The starting design is a 78-residue minibinder whose three helices lie against an SCP2 domain-containing protein. All structures and binding effects described here are predicted by computation, and none is measured.

Target: MSAKELLGQIVGRANGNEAVKKDLTGFNKVFQFKVSDSSPFYVAIENGSVALKDGDAPSPSATITGTDAVLSDMFSGKLDPIKAFMAGQIKVSGDVFSTQKLTGVISKLRA

Starting design: SEERERELKRLWKRLSELLRQAYDYKEGGGKDPEEEKRYIEEIAKLMRKIGRVLELSEEELERGVEQERRKLEEVFAQ

Predicted complex (target, then binder):
Amino acid sequence: MSAKELLGQIVGRANGNEAVKKDLTGFNKVFQFKVSDSSPFYVAIENGSVALKDGDAPSPSATITGTDAVLSDMFSGKLDPIKAFMAGQIKVSGDVFSTQKLTGVISKLRA
Amino acid sequence: SEERERELKRLWKRLSELLRQAYDYKEGGGKDPEEEKRYIEEIAKLMRKIGRVLELSEEELERGVEQERRKLEEVFAQ
């Protein structure tokens, strides 16, 4: 399953979870994913709603770059995102601290 | 362990703050090569500390540090 497909499932669960939507109220951020061996996509979080979109965001809060395999492993819980960052398996530009909230949401909602 | 996870949270917070300070220094018009080197060195030092807590191999750790060093050098060169 691709990183985008995995994240799409998680985004769907986030939008159906009132506690998560409440937790995300006031956290308005855009996370760009640049996939070195696949098409880019981004996650926009606004007013408790989460959207997964194809392509490039106009002004992302942070950009995460990696292969589809590495991102899939991160979203499925096989790879710790902090380990991936420290080992150079992903590159994070922009608001690195804000990515922790996204990581927490993914961790809570992965199946 | 709980203790290891708390240490990682503290170290990660410090790294995130130091990264923010480095970017803010550049956006604020900072151009001193010695300050730029100091940020890069302190960030690398903290990354190595975190990587050791995470038990990364020396090869993995150096790859990550070098990648971040290059990213910061590009930021400062803008």
């Amino acid at each position: 399953m691709s990183a985008k497909e995995l994240l799409g499932q998680i985004v769907g669960r986030a939008n159906g979870n009132e506690a998560v939507k409440k937790d995300l109220t006031g956290f308005n951020k855009v996370f760009q994913f640049k996939v070195s061996d696949s098409s880019p996509f981004y996650v926009a979080i606004e007013n408790g709603s989460v959207a997964l979109k194809d392509g490039d965001a106009p002004s992302p809060s942070a950009t995460i770059t990696g292969t589809d395999a590495v991102l899939s492993d991160m979203f499925s819980g096989k790879l710790d995102p902090i380990k991936a960052f420290m080992a150079g398996q992903i590159k994070v530009s922009g608001d690195v601290f804000s990515t922790q909230k996204l990581t927490g949401v993914i961790s809570k909602l992965r199946a | 362990s709980e203790e290891r996870e708390r240490e990682l949270k503290r170290l990660w917070k410090r790294l995130s703050e130091l990264l923010r300070q480095a970017y803010d220094y550049k956006e604020g018009g900072g151009k001193d090569p010695e300050e730029e080197k100091r940020y890069i060195e302190e960030i690398a030092k903290l990354m190595r500390k975190i990587g050791r807590v995470l038990e990364l191999s020396e090869e993995e750790l150096e790859r990550g540090v070098e990648q971040e060093r290059r990213k910061l050098e590009e930021v400062f060169a803008q």

Below, residues numbered 80 and above are the target's, and lower numbers are the binder's. On helix 1, Trp12 nestles among the target's Ile82, Phe85, Met86, Val96 and Gln100. Helix 2 and the following loop cover Ile82, Lys83, Met86 and Ala87, while helix 3 hydrogen-bonds to the target backbone at Ala87, Ile90 and Val92. Each trial modifies the working design, the best one so far.

## Trial 1: Met47→Arg

Met47, on helix 2, rests against the target's Met86. Swapping it for arginine leaves predicted binding about the same. Arg47 keeps that contact and hydrogen-bonds to the Phe85 and Met86 backbone, but contacts lost elsewhere may offset the gain.

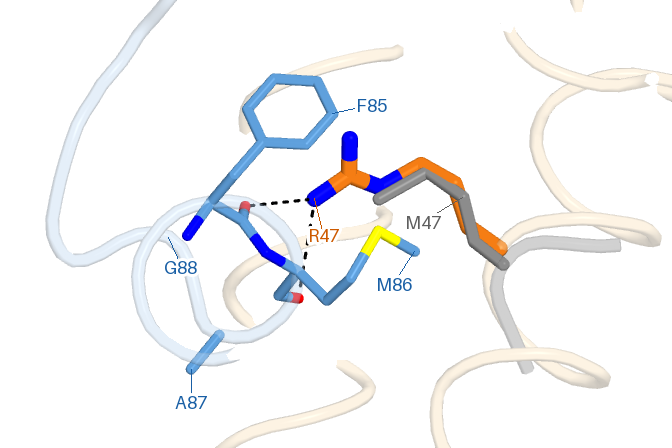
Met47→Arg near the target's Phe85 and Met86, with the old side chain gray, the new one orange and target residues blue. In every panel, a dashed line is a polar contact in that particular model; only those that persist from model to model count as bonds in the text.

## Trial 2: Glu60→Gln, Leu61→Trp, Glu68→Phe

On helix 3, Glu60 grazes Met86 and Ala87, Leu61 grazes Met86, and Glu68 lies near Phe85. Together the swaps are predicted to impair binding severely. No reliable pose emerges. Two new aromatic rings may crowd the interface, though this trial cannot single out either.

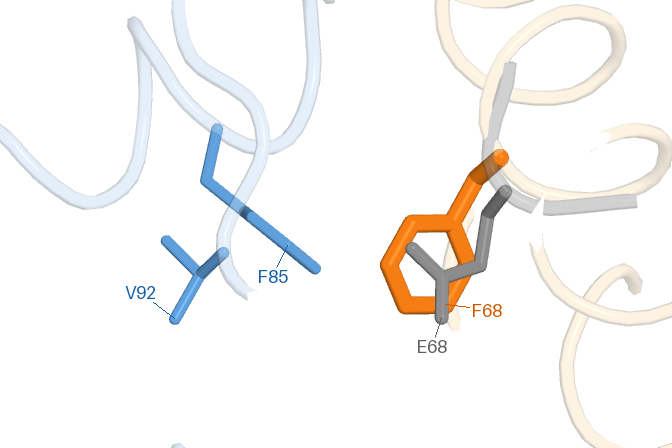
Glu68→Phe, laid onto the earlier pose beside the target's Phe85 and Val92.

## Trial 3: Gln67→Asn

Gln67, on helix 3, touches Gly88 and hydrogen-bonds to the Ile90 backbone. Shortening it is computed to be unfavorable. Asn67 only brushes Gly88 and Lys91, suggesting that in this setting its amide falls short of the backbone.

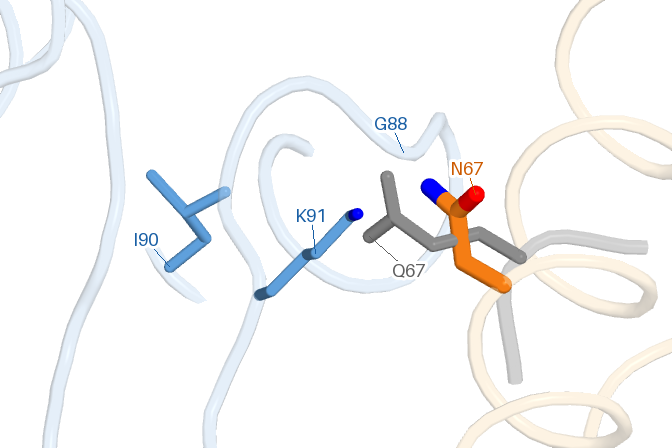
Gln67→Asn beside the target's Gly88, Ile90 and Lys91.

## Trial 4: Leu61→Trp

Leu61 has only a glancing contact with Met86. Tryptophan here is computed to be neutral. It too hardly meets Met86, so the extra bulk probably lies outside the interface.

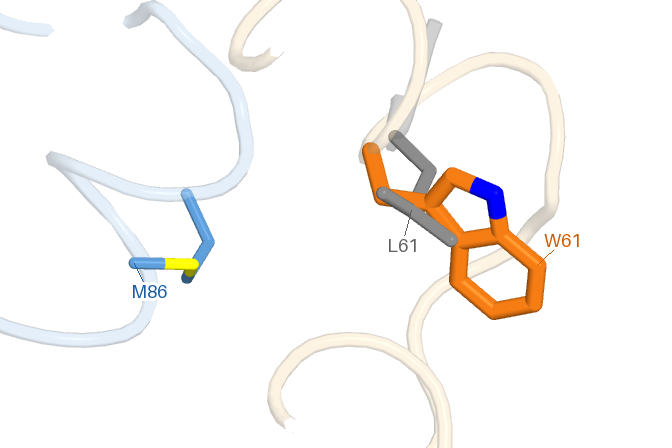
Leu61→Trp near the target's Met86.

## Trial 5: Leu15→Phe, Glu60→Gly

Leu15, on helix 1, skims Phe85 and Met86, and Glu60 skims Met86 and Ala87. Predicted binding scarcely moves with this pair. Phe15 now leans on Phe85, Gly60 stays peripheral, and Gln67 loses its contact with Gly88. Small gains and losses may cancel.

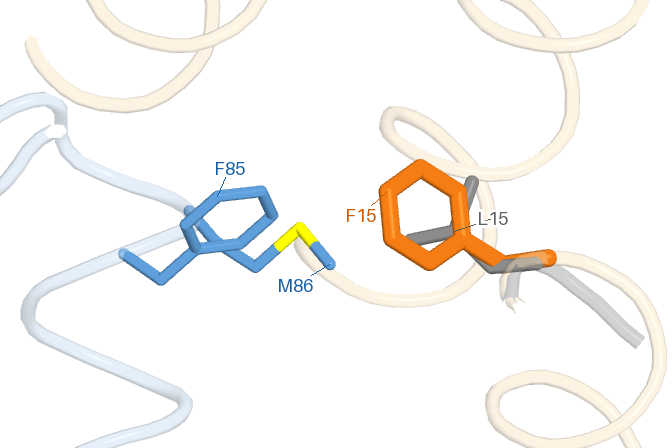
Leu15→Phe beside the target's Phe85 and Met86.

## Trial 6: Leu54→Met, Glu60→Arg, Leu61→Phe

Leu54, on helix 2, sits against Ile82 and Lys83, while Glu60 and Leu61 lie at the margin near Met86. The combination is predicted to impair binding. Met54 keeps the same partners and the other two remain marginal, but Trp12 loses Met86 and Leu56 loses Ala87. Hydrophobic packing may have loosened, with no one swap clearly responsible.

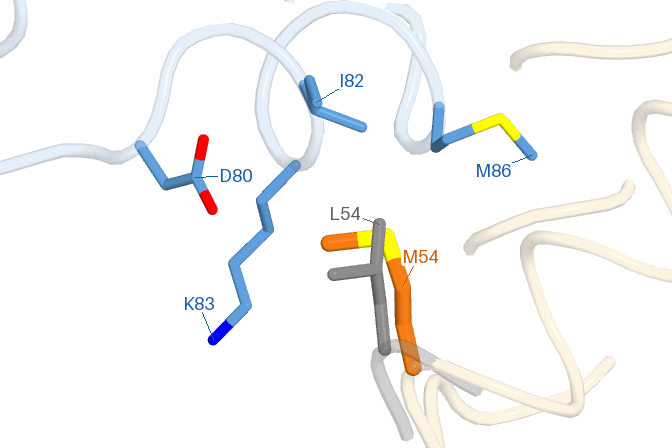
Leu54→Met among the target's Ile82, Lys83 and Met86.

## Trial 7: Glu68→Tyr

Glu68 makes only faint contact with Phe85. Tyrosine in its place is computed to be strongly unfavorable. As in trial 2, no dependable pose is found, which suggests there is no room here for an aromatic ring.

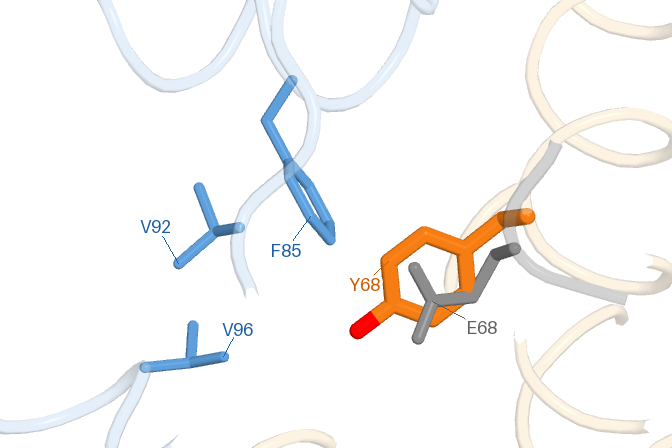
Glu68→Tyr, laid onto the earlier pose near the target's Phe85, Val92 and Val96.

## Trial 8: Trp12→Arg

Trp12 lies among Ile82, Phe85, Met86, Val96 and Gln100. Replacing it with arginine is predicted to impair binding greatly. The model cannot place the binder with confidence. A flexible, charged side chain is probably a poor substitute for a broad ring on this mostly nonpolar patch.

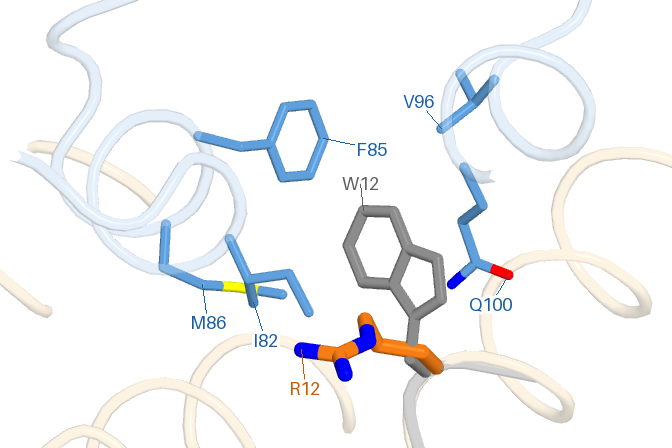
Trp12→Arg, laid onto the earlier pose among the target's Ile82, Phe85, Met86, Val96 and Gln100.

## Trial 9: Glu68→Arg

Glu68, at the edge of Phe85, now becomes positively charged. The computed effect is highly unfavorable. Arg68 contacts Phe85 and bonds to the Val92 backbone, but Gln67 and Lys71 lose their backbone hydrogen bonds. All three replacements at 68 are larger than glutamate and lack its negative charge, so either property could matter.

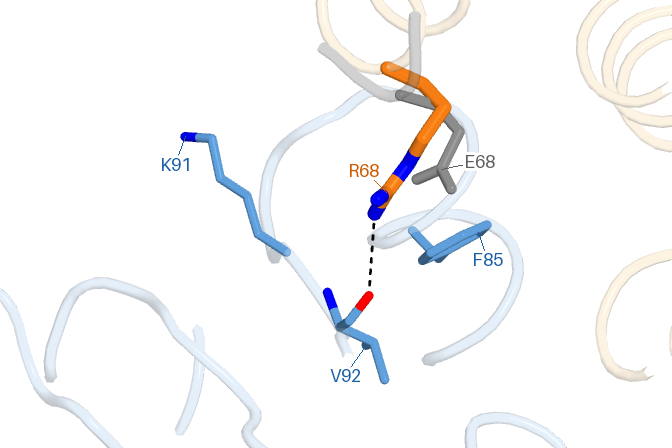
Glu68→Arg beside the target's Phe85, Lys91 and Val92.

## Trial 10: Met47→Arg, Arg70→Glu

Met47 rests on Met86, and Arg70, on helix 3, has no lasting target contact. The pair makes little difference to predicted binding. Arg47 repeats its backbone bonds from trial 1, and Glu70 finds no partner, so the charge reversal seems merely tolerated here.

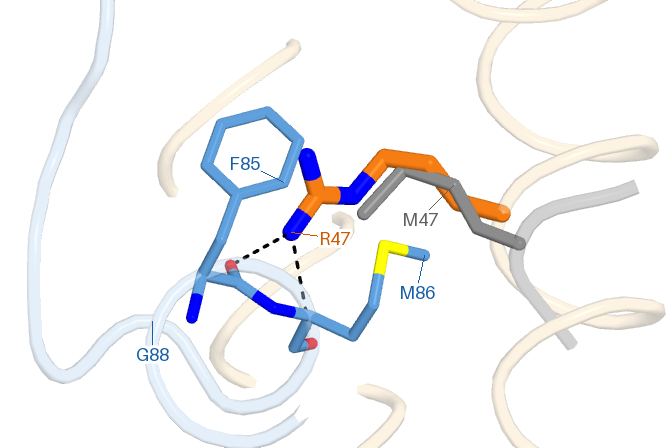
Met47→Arg near the target's Phe85, Met86 and Gly88.

## Trial 11: Ser16→Met, Leu19→His, Arg70→Glu

On helix 1, Ser16 touches Phe97 and Leu19 touches Val96, while Arg70 is unpartnered. These swaps are predicted to improve binding, and all three enter the working design. Met16 spans Val96, Phe97 and Gln100, His19 keeps Val96, and Glu70 stays free. Trp12 trades its packing against Val96 and Gln100 for a hydrogen bond to Gln100, and Tyr23 gains Gly94 and Asp95. Methionine's longer nonpolar reach plausibly helps, but it is never tested alone.

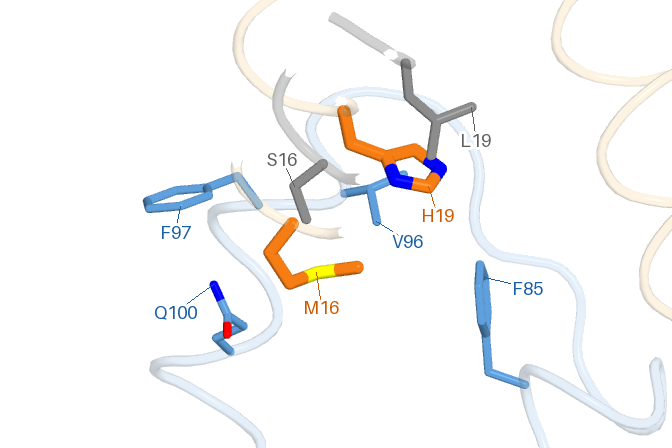
Ser16→Met and Leu19→His beside the target's Val96, Phe97 and Gln100.

## Trial 12: Ile50→Leu

Ile50, on helix 2, presses against Met86. Leucine is computed to serve about equally well, and the working design is unchanged. Leu50 keeps the contact, though Trp12 loses its own with Met86. Either isomer apparently suits this nonpolar neighbor.

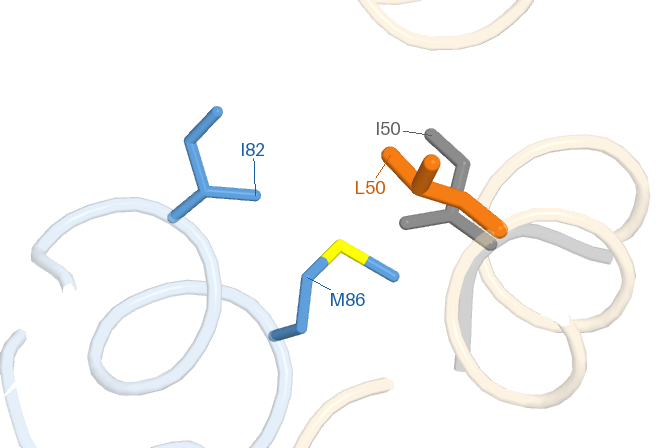
Ile50→Leu near the target's Ile82 and Met86.

## Trial 13: Trp12→Gln, Gly64→Phe

Trp12 covers Ile82, Phe85 and Met86 and bonds to Gln100. Gly64, on helix 3, lies close to Met86, Ala87 and Gly88. Changing both is predicted to impair binding sharply. The binder adopts a different pose, with Gln12 bonding to the Phe85 and Ile90 backbone and Phe64 against Asp80, Ile82, Lys83 and Met86. Losing one ring and inserting another probably spoils the original fit.

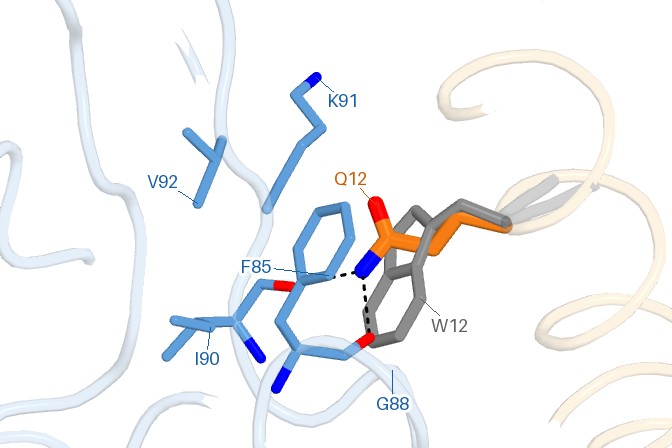
Trp12→Gln near the target's Phe85 and Ile90, with the old binder laid onto the new pose.

## Trial 14: Lys71→Ser

Lys71, on helix 3, contacts Val92 and Ser93 and hydrogen-bonds to the Val92 backbone. Serine is computed to be favorable and joins the working design. Ser71 barely reaches the strand, but Glu74 gains a salt bridge with Lys91 and Glu60 settles against Ala87. Removing a long, positive side chain near the target's lysine may ease both crowding and repulsion.

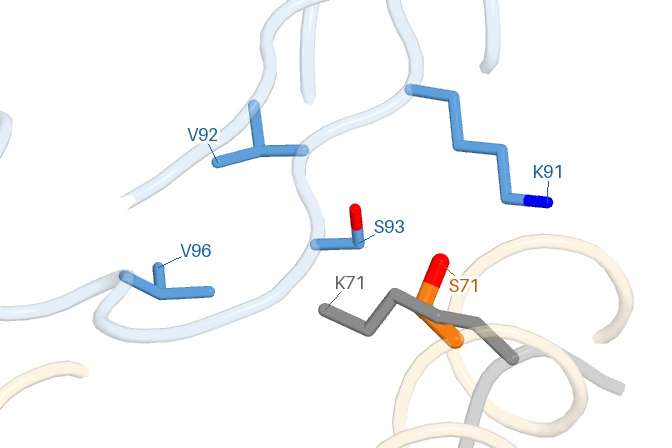
Lys71→Ser along the target's Lys91, Val92 and Ser93.

## Trial 15: Gln67→Asn, Val75→Leu

Gln67 touches Gly88 and Lys91 and bonds to the Ile90 backbone. Val75, further along helix 3, grazes Gly94. The pair is predicted to improve binding, and both swaps are carried forward. Asn67 bonds to the backbone of both Gly88 and Ile90, Ser71 bonds to that of Val92, and Glu70 forms a salt bridge with Lys91. Leu75 has no steady contact. Unlike in trial 3, position 71 is now small, which may bring the strand within asparagine's reach, though a contribution from Leu75 cannot be excluded.

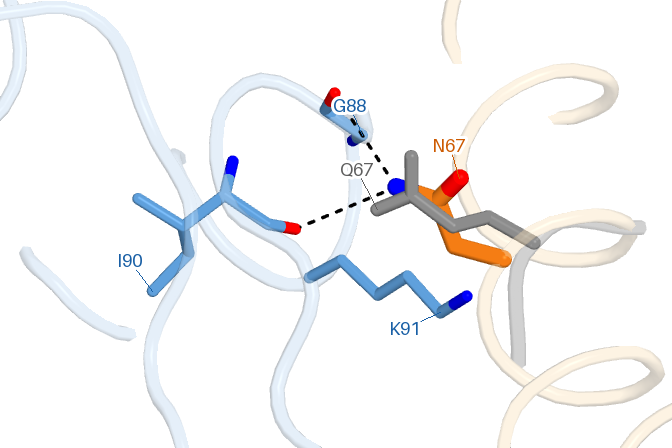
Gln67→Asn beside the target's Gly88, Ile90 and Lys91.

## Trial 16: Gly64→Phe

Gly64 lightly contacts the stretch from Phe85 to Gly88. Phenylalanine here is computed to be very unfavorable. Phe64 meets Gly88, but Glu60 loses Ala87, and Arg63 and Asn67 both lose Gly88. The ring likely wedges helix 3 away from the target.

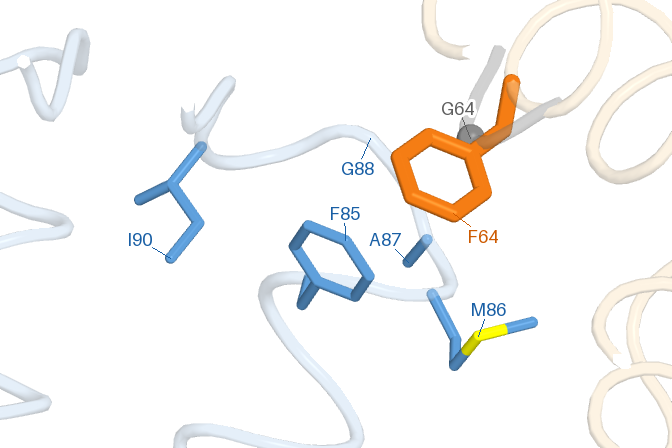
Gly64→Phe near the target's Phe85, Met86, Ala87 and Gly88.

## Trial 17: Glu74→Gln

Glu74 forms a salt bridge with Lys91. Removing its charge leaves predicted binding essentially unchanged, and the swap is not kept. Gln74 only brushes Ser93. The bridge may be dispensable because Glu70 still pairs with the same lysine.

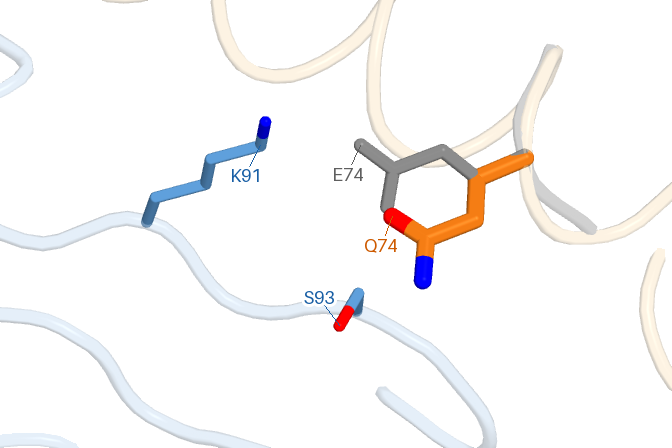
Glu74→Gln near the target's Lys91 and Ser93.

## What the target favors

The best design is that of trial 15, carrying Ser16→Met, Leu19→His, Gln67→Asn, Arg70→Glu, Lys71→Ser and Val75→Leu. Its interface is modelled with confidence, and it is predicted to bind far better than the start.

Final design: SEERERELKRLWKRLMELHRQAYDYKEGGGKDPEEEKRYIEEIAKLMRKIGRVLELSEEELERGVENERESLEELFAQ

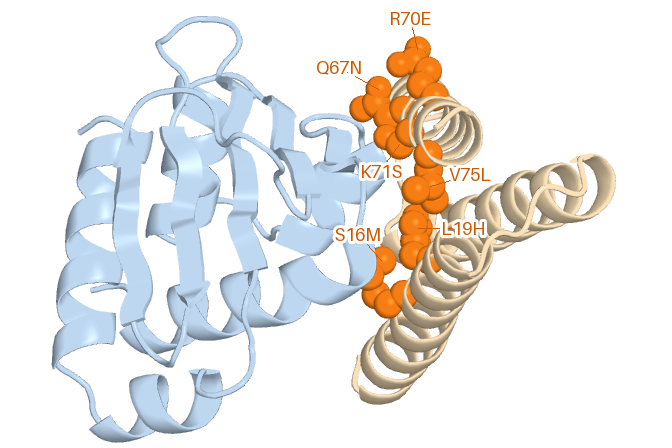
The final complex, with the target pale blue, the binder pale orange and side chains that differ from the start as orange spheres.

The predictions favor a large aromatic at binder position 12, covering the target's Ile82, Phe85 and Met86, with a long nonpolar residue such as Met16 reaching Val96 and Phe97. Met47, Ile50, Leu54 and Leu56 surround Met86, and positions 47 and 50 allow some variation.

Along the target's Gly88 to Ser93, they favor short polar side chains that bond to the backbone: serine at 71 and, in its company, asparagine at 67. Glutamates at 70 and 74 complement Lys91, although the charge at 74 appears optional.

The changes to avoid are polar replacements for Trp12, bulk at Gly64, and aromatic or large positive residues at Glu68. Positions 64 and 68 hardly touch the target at the start, yet the predictions suggest they have little room to spare.